User: How does a binder hold a site where exposed strand edges need hydrogen-bond partners and hydrophobic side chains lie among positive charges? My target is a PAAR repeat-containing protein from Burkholderiales, and my design is an 86-residue minibinder.

Target: MDVDGRGQPLSRRIITVGDETDHGGVVLTGSAHHKIGGKGMARLGDKVSCPLFYPDKRPHGINEIVTASGPRMGGIRTALDGDRAACGCKLIGTASVRVGW

Starting binder: QPPRENRFTITVRAKGRRYSLLIDAAEQTWKLLRGKKLLKAGKFSAPWRVDKIDFRISMAFDPKTNTVSAKLEVNGKAILQVAVDA

Here is the predicted structure of the unmutated complex.
Amino acid sequence: MDVDGRGQPLSRRIITVGDETDHGGVVLTGSAHHKIGGKGMARLGDKVSCPLFYPDKRPHGINEIVTASGPRMGGIRTALDGDRAACGCKLIGTASVRVGW
Amino acid sequence: QPPRENRFTITVRAKGRRYSLLIDAAEQTWKLLRGKKLLKAGKFSAPWRVDKIDFRISMAFDPKTNTVSAKLEVNGKAILQVAVDA
């Protein structure tokens, strides 16, 4: 993985529908207009399911992407590998397309 | 230094080699590499603005034809289409 002078990755994978989270969840929605290999690119506010529970036993359930580090598409920032859902889970990018080089 | 948000890299593997398509939306250009070797380069045949219009990016290896190909479609039309023998 290429990095910049501060050790940050120079490129990060775009998140698409069907990508998993580090807690066993999955990205449920993405853009209808911006696709990688037929899968919609996920953006700020797109839905994620998560199988985990909070300490008070409420489910994480269906929640949304709350950090989005990628370029705007249709006015909304796209999520990249390592961005997070409201439940705190990290999104794991598997798409072949990365932002930056 | 160009903004990272305008630069995209797509990669596939074919026959043990890494093929990369580098797309620069600010310059409206593309490069196709095998490993670090430049195979082809060009400009988009029509403008692409990542924020404002429908698009689809695809890249694939077809073992039946032994071809690595890539396409950027905007509003249903290819503005980048390239193929090389793997």
């Amino acid at each position: 993985m290429d990095v910049d002078g501060r050790g940050q990755p120079l490129s990060r994978r775009i998140i698409t529908v069907g990508d998993e989270t580090d807690h066993g969840g999955v990205v449920l929605t993405g853009s209808a207009h911006h696709k990688i290999g037929g899968k919609g690119m996920a953006r700020l506010g797109d839905k994620v399911s998560c199988p985990l529970f909070y300490p008070d036993k409420r489910p994480h359930g269906i929640n949304e992407i709350v950090t989005a580090s990628g370029p705007r598409m249709g006015g909304i920032r796209t999520a990249l590998d390592g961005d997070r859902a409201a439940c705190g889970c990290k999104l794991i990018g598997t798409a072949s397309v990365r932002v930056g080089w | 230094q160009p903004p990272r948000e305008n630069r995209f890299t797509i990669t596939v593997r074919a026959k043990g080699r890494r093929y990369s398509l580098l797309i620069d939306a600010a310059e409206q250009t593309w490069k196709l590499l095998r490993g670090k070797k430049l195979l082809k380069a060009g400009k988009f045949s029509a403008p692409w603005r990542v924020d404002k219009i429908d698009f689809r990016i695809s890249m694939a290896f077809d073992p039946k034809t032994n071809t690595v190909s890539a396409k950027l479609e905007v509003n249903g039309k290819a503005i980048l289409q390239v193929a090389v023998d793997a």

Expert: Binder strand 1 pairs with the target backbone at S96, R98 and G100, while strand 5 pairs at H33, K35 and G37. Every structure and binding outcome here is computed rather than measured. Each variant is compared with the template, meaning the best design so far, and replacements always refer to binder residues.

User: Loop residue E5 rests against target P71 and forms a salt bridge with R77. Should I prioritize E5L when choosing which binders to make?

Expert: No, deprioritize it; predicted binding falls. The variant has no reliable placement on the target, so its contacts are unknown. Leucine cannot form the salt bridge, which may explain the loss.

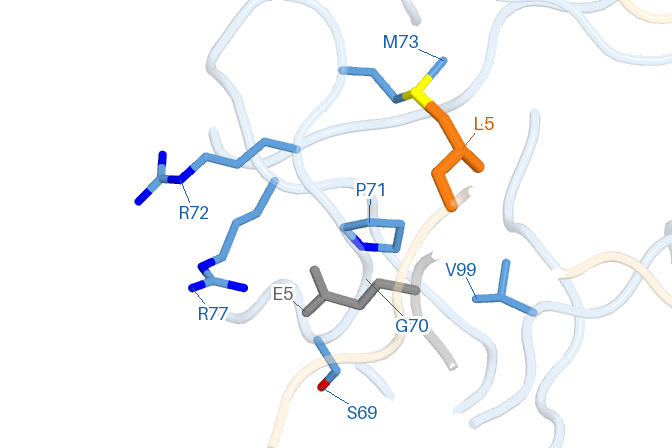
E5L near target P71 and R77, with the old side chain gray, the new one orange and target residues blue. These views use one predicted model apiece and draw its polar contacts as dashes; the text counts only contacts that most of the models share.

User: Claim: E5I, replacing that same partner of target P71 and R77, binds better than the template. Agree or disagree?

Expert: Disagree; it is predicted to bind worse. Its placement is also uncertain. Two hydrophobic replacements faring poorly suggest that the charge of E5 matters.

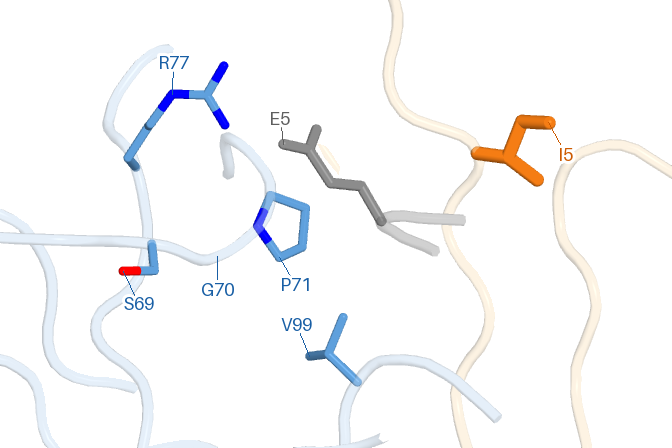
E5I laid onto the template's pose, near target P71 and R77.

User: L22, in strand 2, lies against target W101. Good or bad for binding: L22W?

Expert: Neither, according to the prediction, so the template stays. The binder shifts, and its tryptophan meets target G100. Binder I53 gains backbone hydrogen bonds to target H33 and K35, while binder F8 leaves target P71 and M73. Such gains and losses may cancel.

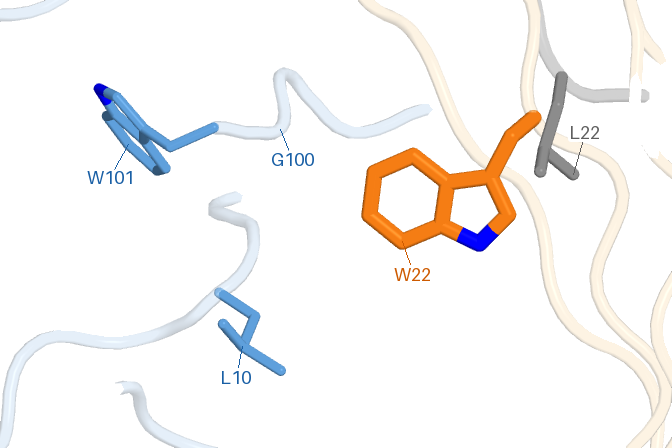
L22W with target L10, G100 and W101.

User: Assess whether L22I, at the same contact with target W101, is likely to gain or lose affinity.

Expert: It is predicted to lose affinity. No dependable binding arrangement emerges. Isoleucine is as large as leucine but branches nearer the backbone, so it may fit the target's ring less well.

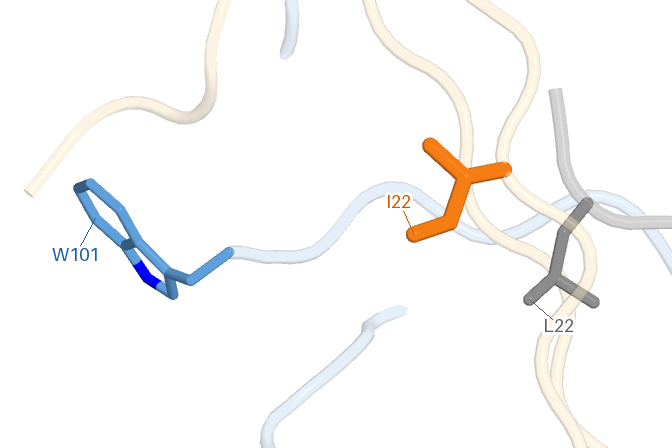
L22I beside target W101.

User: Loop residue D54 touches target H33 and hydrogen-bonds to it. Would D54R hurt how this binder sticks?

Expert: Yes, it's predicted to hurt badly. Where the variant sits is unclear. A long, positive side chain plausibly makes a poor substitute for a short hydrogen-bond acceptor beside this histidine.

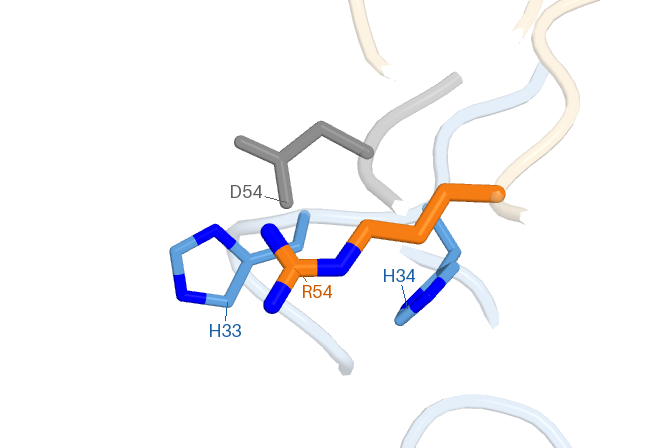
D54R overlaid on the template's pose, near target H33 and H34.

User: R56, in strand 5, sits close to target K35, which is also positive. Should I prioritize R56D?

Expert: Yes, prioritize it; predicted binding rises sharply. The aspartate lies against target K35 and G37 and hydrogen-bonds to the backbone of G37 and G38. Binder I53 also gains a backbone hydrogen bond to target H34. The replacement probably relieves repulsion while supplying an acceptor for the glycine loop. R56D enters the template.

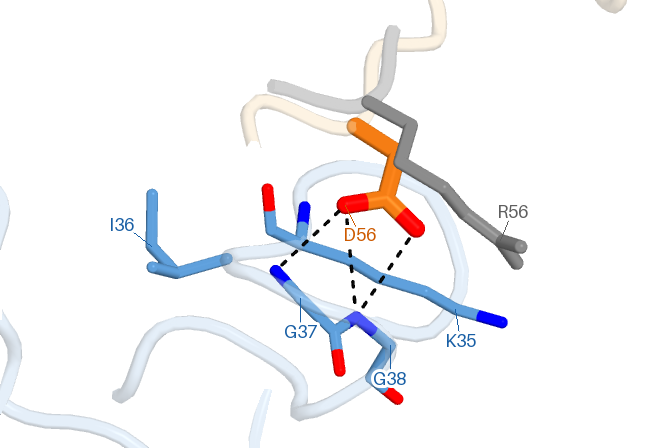
R56D with target K35, I36, G37 and G38.

User: Claim: D54G, removing the side chain that bonds to target H33, improves on this new template. Agree or disagree?

Expert: Disagree; predicted binding is about equal, and D54 stays. Glycine only grazes target H33 and H34, while binder D51 gains hydrogen bonds to the backbone of target G74 and G75. The histidine bond seems either dispensable or compensated for.

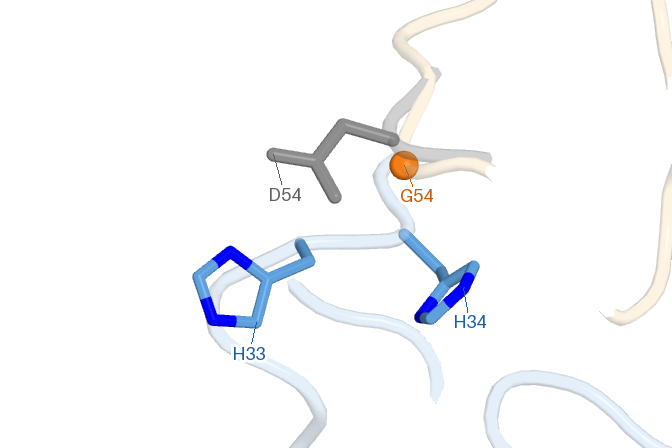
D54G beside target H33 and H34.

User: I10, in strand 1, contacts target V97. Good or bad for binding: I10D?

Expert: Neither good nor bad, as modelled, so it is not kept. Aspartate still touches target V97 and adds a hydrogen bond to S96, but binder T11 loses its backbone pairing with that serine. One bond may simply be traded for another.

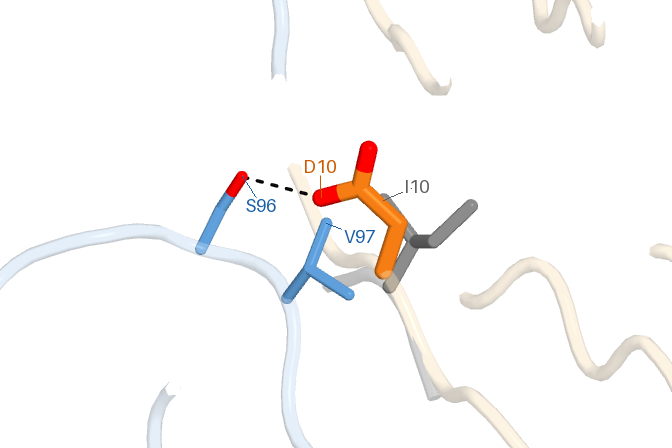
I10D with target S96 and V97.

User: Assess whether D54E, lengthening the acidic partner of target H33, is likely to gain or lose affinity.

Expert: It is expected to lose a great deal. Glutamate keeps the histidine contacts, but binder V50 leaves target M73, and binder D51 loses its backbone pairing with target G74. The extra carbon may displace the loop. Since glycine is tolerated and arginine is not, length seems more important here than charge.

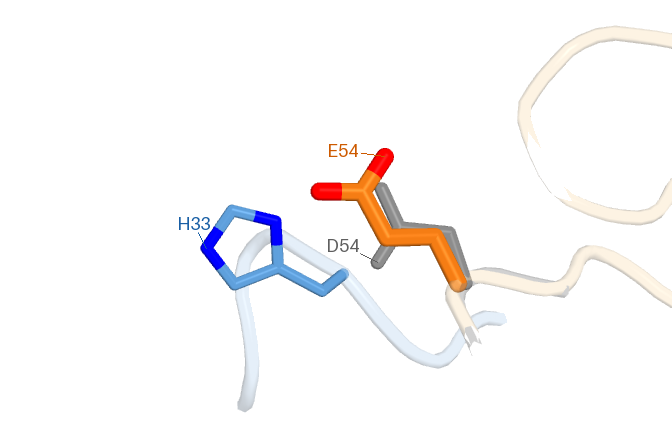
D54E beside target H33.

User: R7, in strand 1, pairs with the backbone of target G100 and leans on G100 and W101. Would R7K hurt binding?

Expert: Yes, it's predicted to hurt. Lysine preserves the backbone bond and the contact with target W101, but no longer packs against G100. Arginine's broad, flat tip may cover this surface better, though the contact change is small.

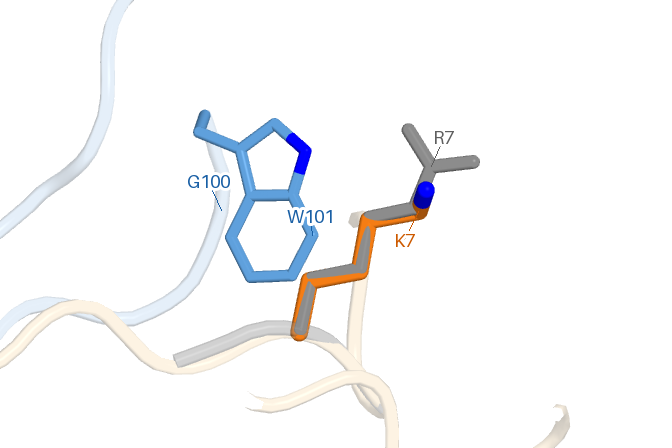
R7K with target G100 and W101.

User: D24, in strand 2, also touches target W101. Should I prioritize D24W?

Expert: No, deprioritize it; predicted binding falls steeply. The new tryptophan finds no lasting partner, and binder L22 loses target W101 too. Its bulk may disturb the surface on which the target's ring rests.

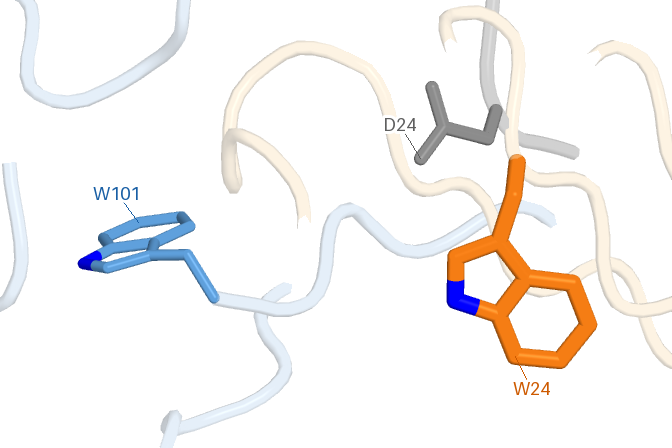
D24W near target W101.

User: F8, in strand 1, nestles among target I14, M73, V97 and V99. Claim: F8D binds better than the template. Agree or disagree?

Expert: Disagree; it is predicted to bind far worse. The complex is too uncertain to read contacts from. The likely cost is replacing a large hydrophobic ring with a charge, which would have to shed water to enter a nonpolar patch.

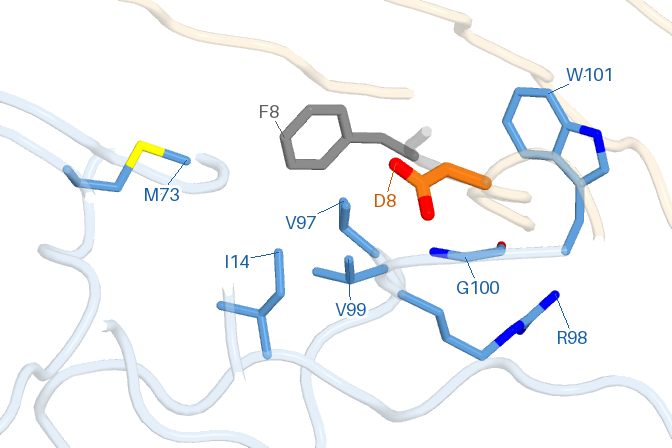
F8D superimposed on the template's pose, among target I14, M73, V97 and V99.

User: Back at I10, next to target V97, is I10N good or bad for binding?

Expert: Good, in the prediction, and I10N joins R56D in the template. Asparagine touches target S96 and V97 and hydrogen-bonds to the serine, while binder D51 gains bonds to the backbone of target G74 and G75. Unlike aspartate, it leaves the backbone pairing of binder T11 intact, so a neutral amide may add its bond without unsettling the strand.

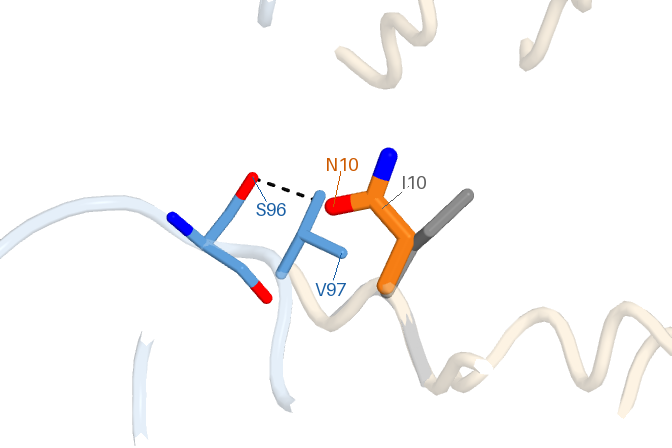
I10N with target S96 and V97.

User: On this template, assess whether D24L, replacing the aspartate against target W101, is likely to gain or lose affinity.

Expert: A large loss is predicted. Leucine makes no consistent target contact, and binder L22 again loses target W101, although binder R4 now reaches it. With both hydrophobic replacements disfavored, a small polar side chain may help organize this region.

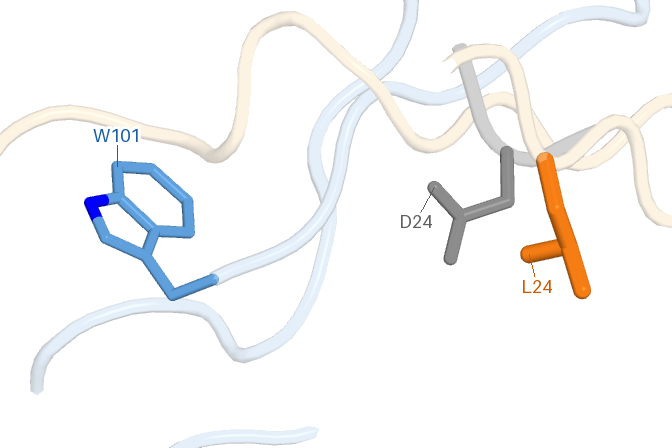
D24L near target W101.

User: L22 still meets target W101. Would L22I hurt with R56D and I10N in place?

Expert: Yes, it's predicted to hurt greatly. Isoleucine has no stable contact, and binder R7 and D24 also lose target W101, while binder R4 gains it. These neighbors seem to hold the ring together, making side-chain shape important.

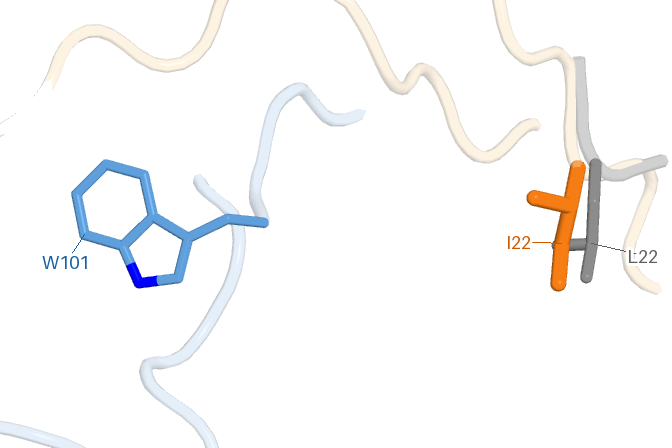
L22I and target W101.

User: N10 hydrogen-bonds to target S96 and touches both S96 and V97. Should I prioritize N10L?

Expert: No, deprioritize it; computed binding falls. Leucine retains only the contact with target V97. Binder E5 also loses its salt bridge, and binder F8 loses target P71. This supports a role for the serine hydrogen bond, perhaps in keeping the strand aligned.

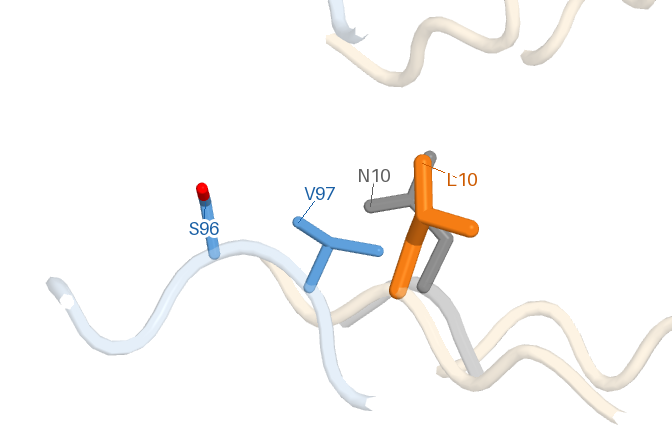
N10L with target S96 and V97.

User: F55, in strand 5, pairs with the backbone of target H33 and K35 and packs against H34, M41 and M73. Claim: F55Q is a better binder than the template. Agree or disagree?

Expert: Disagree; modelled binding is far worse. Glutamine keeps the backbone bonds and the contact with target H34 but loses both methionines. Strand pairing apparently cannot make up for an aromatic ring seated against those nonpolar side chains.

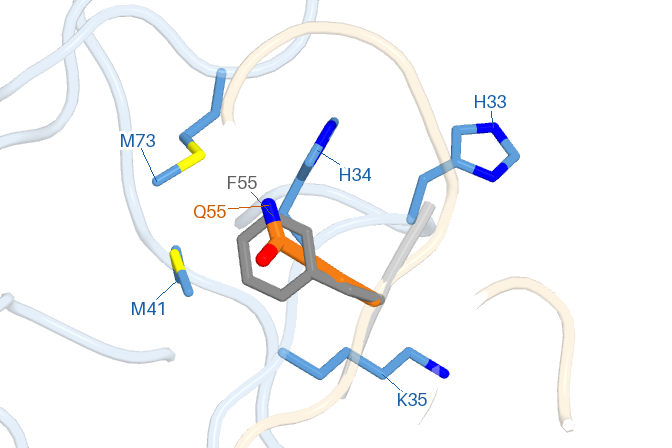
F55Q with target H33, H34, K35, M41 and M73.

User: Loop residue I53 only brushes target H34. Good or bad for binding: I53D?

Expert: Good; predicted binding improves, and I53D is kept. The new residue makes a backbone hydrogen bond to target H34, while binder N10 loses its packing against target S96 but keeps the hydrogen bond. Aspartate may favor a suitable loop shape, but the contacts do not fully explain the gain, since isoleucine makes that backbone bond in some variants.

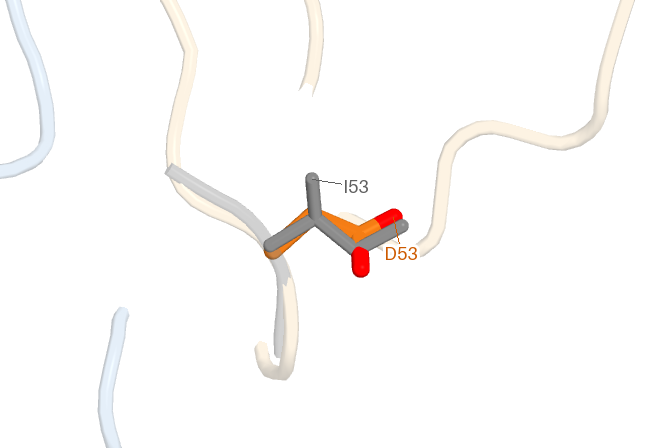
I53D, with no target residue close enough to be drawn.

User: Which design is best overall?

Expert: The one carrying R56D, I10N and I53D. It is predicted to bind far better than the starting design, and its interface is modelled with confidence.

Its sequence: QPPRENRFTNTVRAKGRRYSLLIDAAEQTWKLLRGKKLLKAGKFSAPWRVDKDDFDISMAFDPKTNTVSAKLEVNGKAILQVAVDA

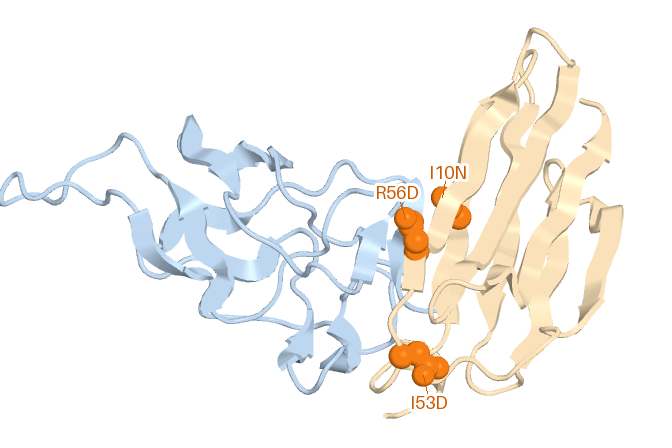
The whole complex, with the target pale blue, the binder pale orange and the side chains from I10N, I53D and R56D as orange spheres.

User: What does this target want from a binder?

Expert: The predictions favor two paired strands, each with a hydrophobic anchor. Binder F8 covers the patch around target I14, V97 and V99, and binder F55 meets target M41 and M73. Around these anchors, they favor specific polar partners on the binder: glutamate at 5 for target R77, asparagine at 10 for target S96, aspartate at 56 beside target K35 and the glycine loop, and aspartate at 53. Target W101 appears well served by binder R7, L22 and D24 together.

On the binder, the predictions argue against polar replacements of either phenylalanine, a positive charge at 56, hydrophobic side chains at 5 or 24, and long ones at 54, where glycine is tolerated. Even conservative replacements deserve caution, since R7K, L22I and D54E all preserve chemical class yet lower predicted binding.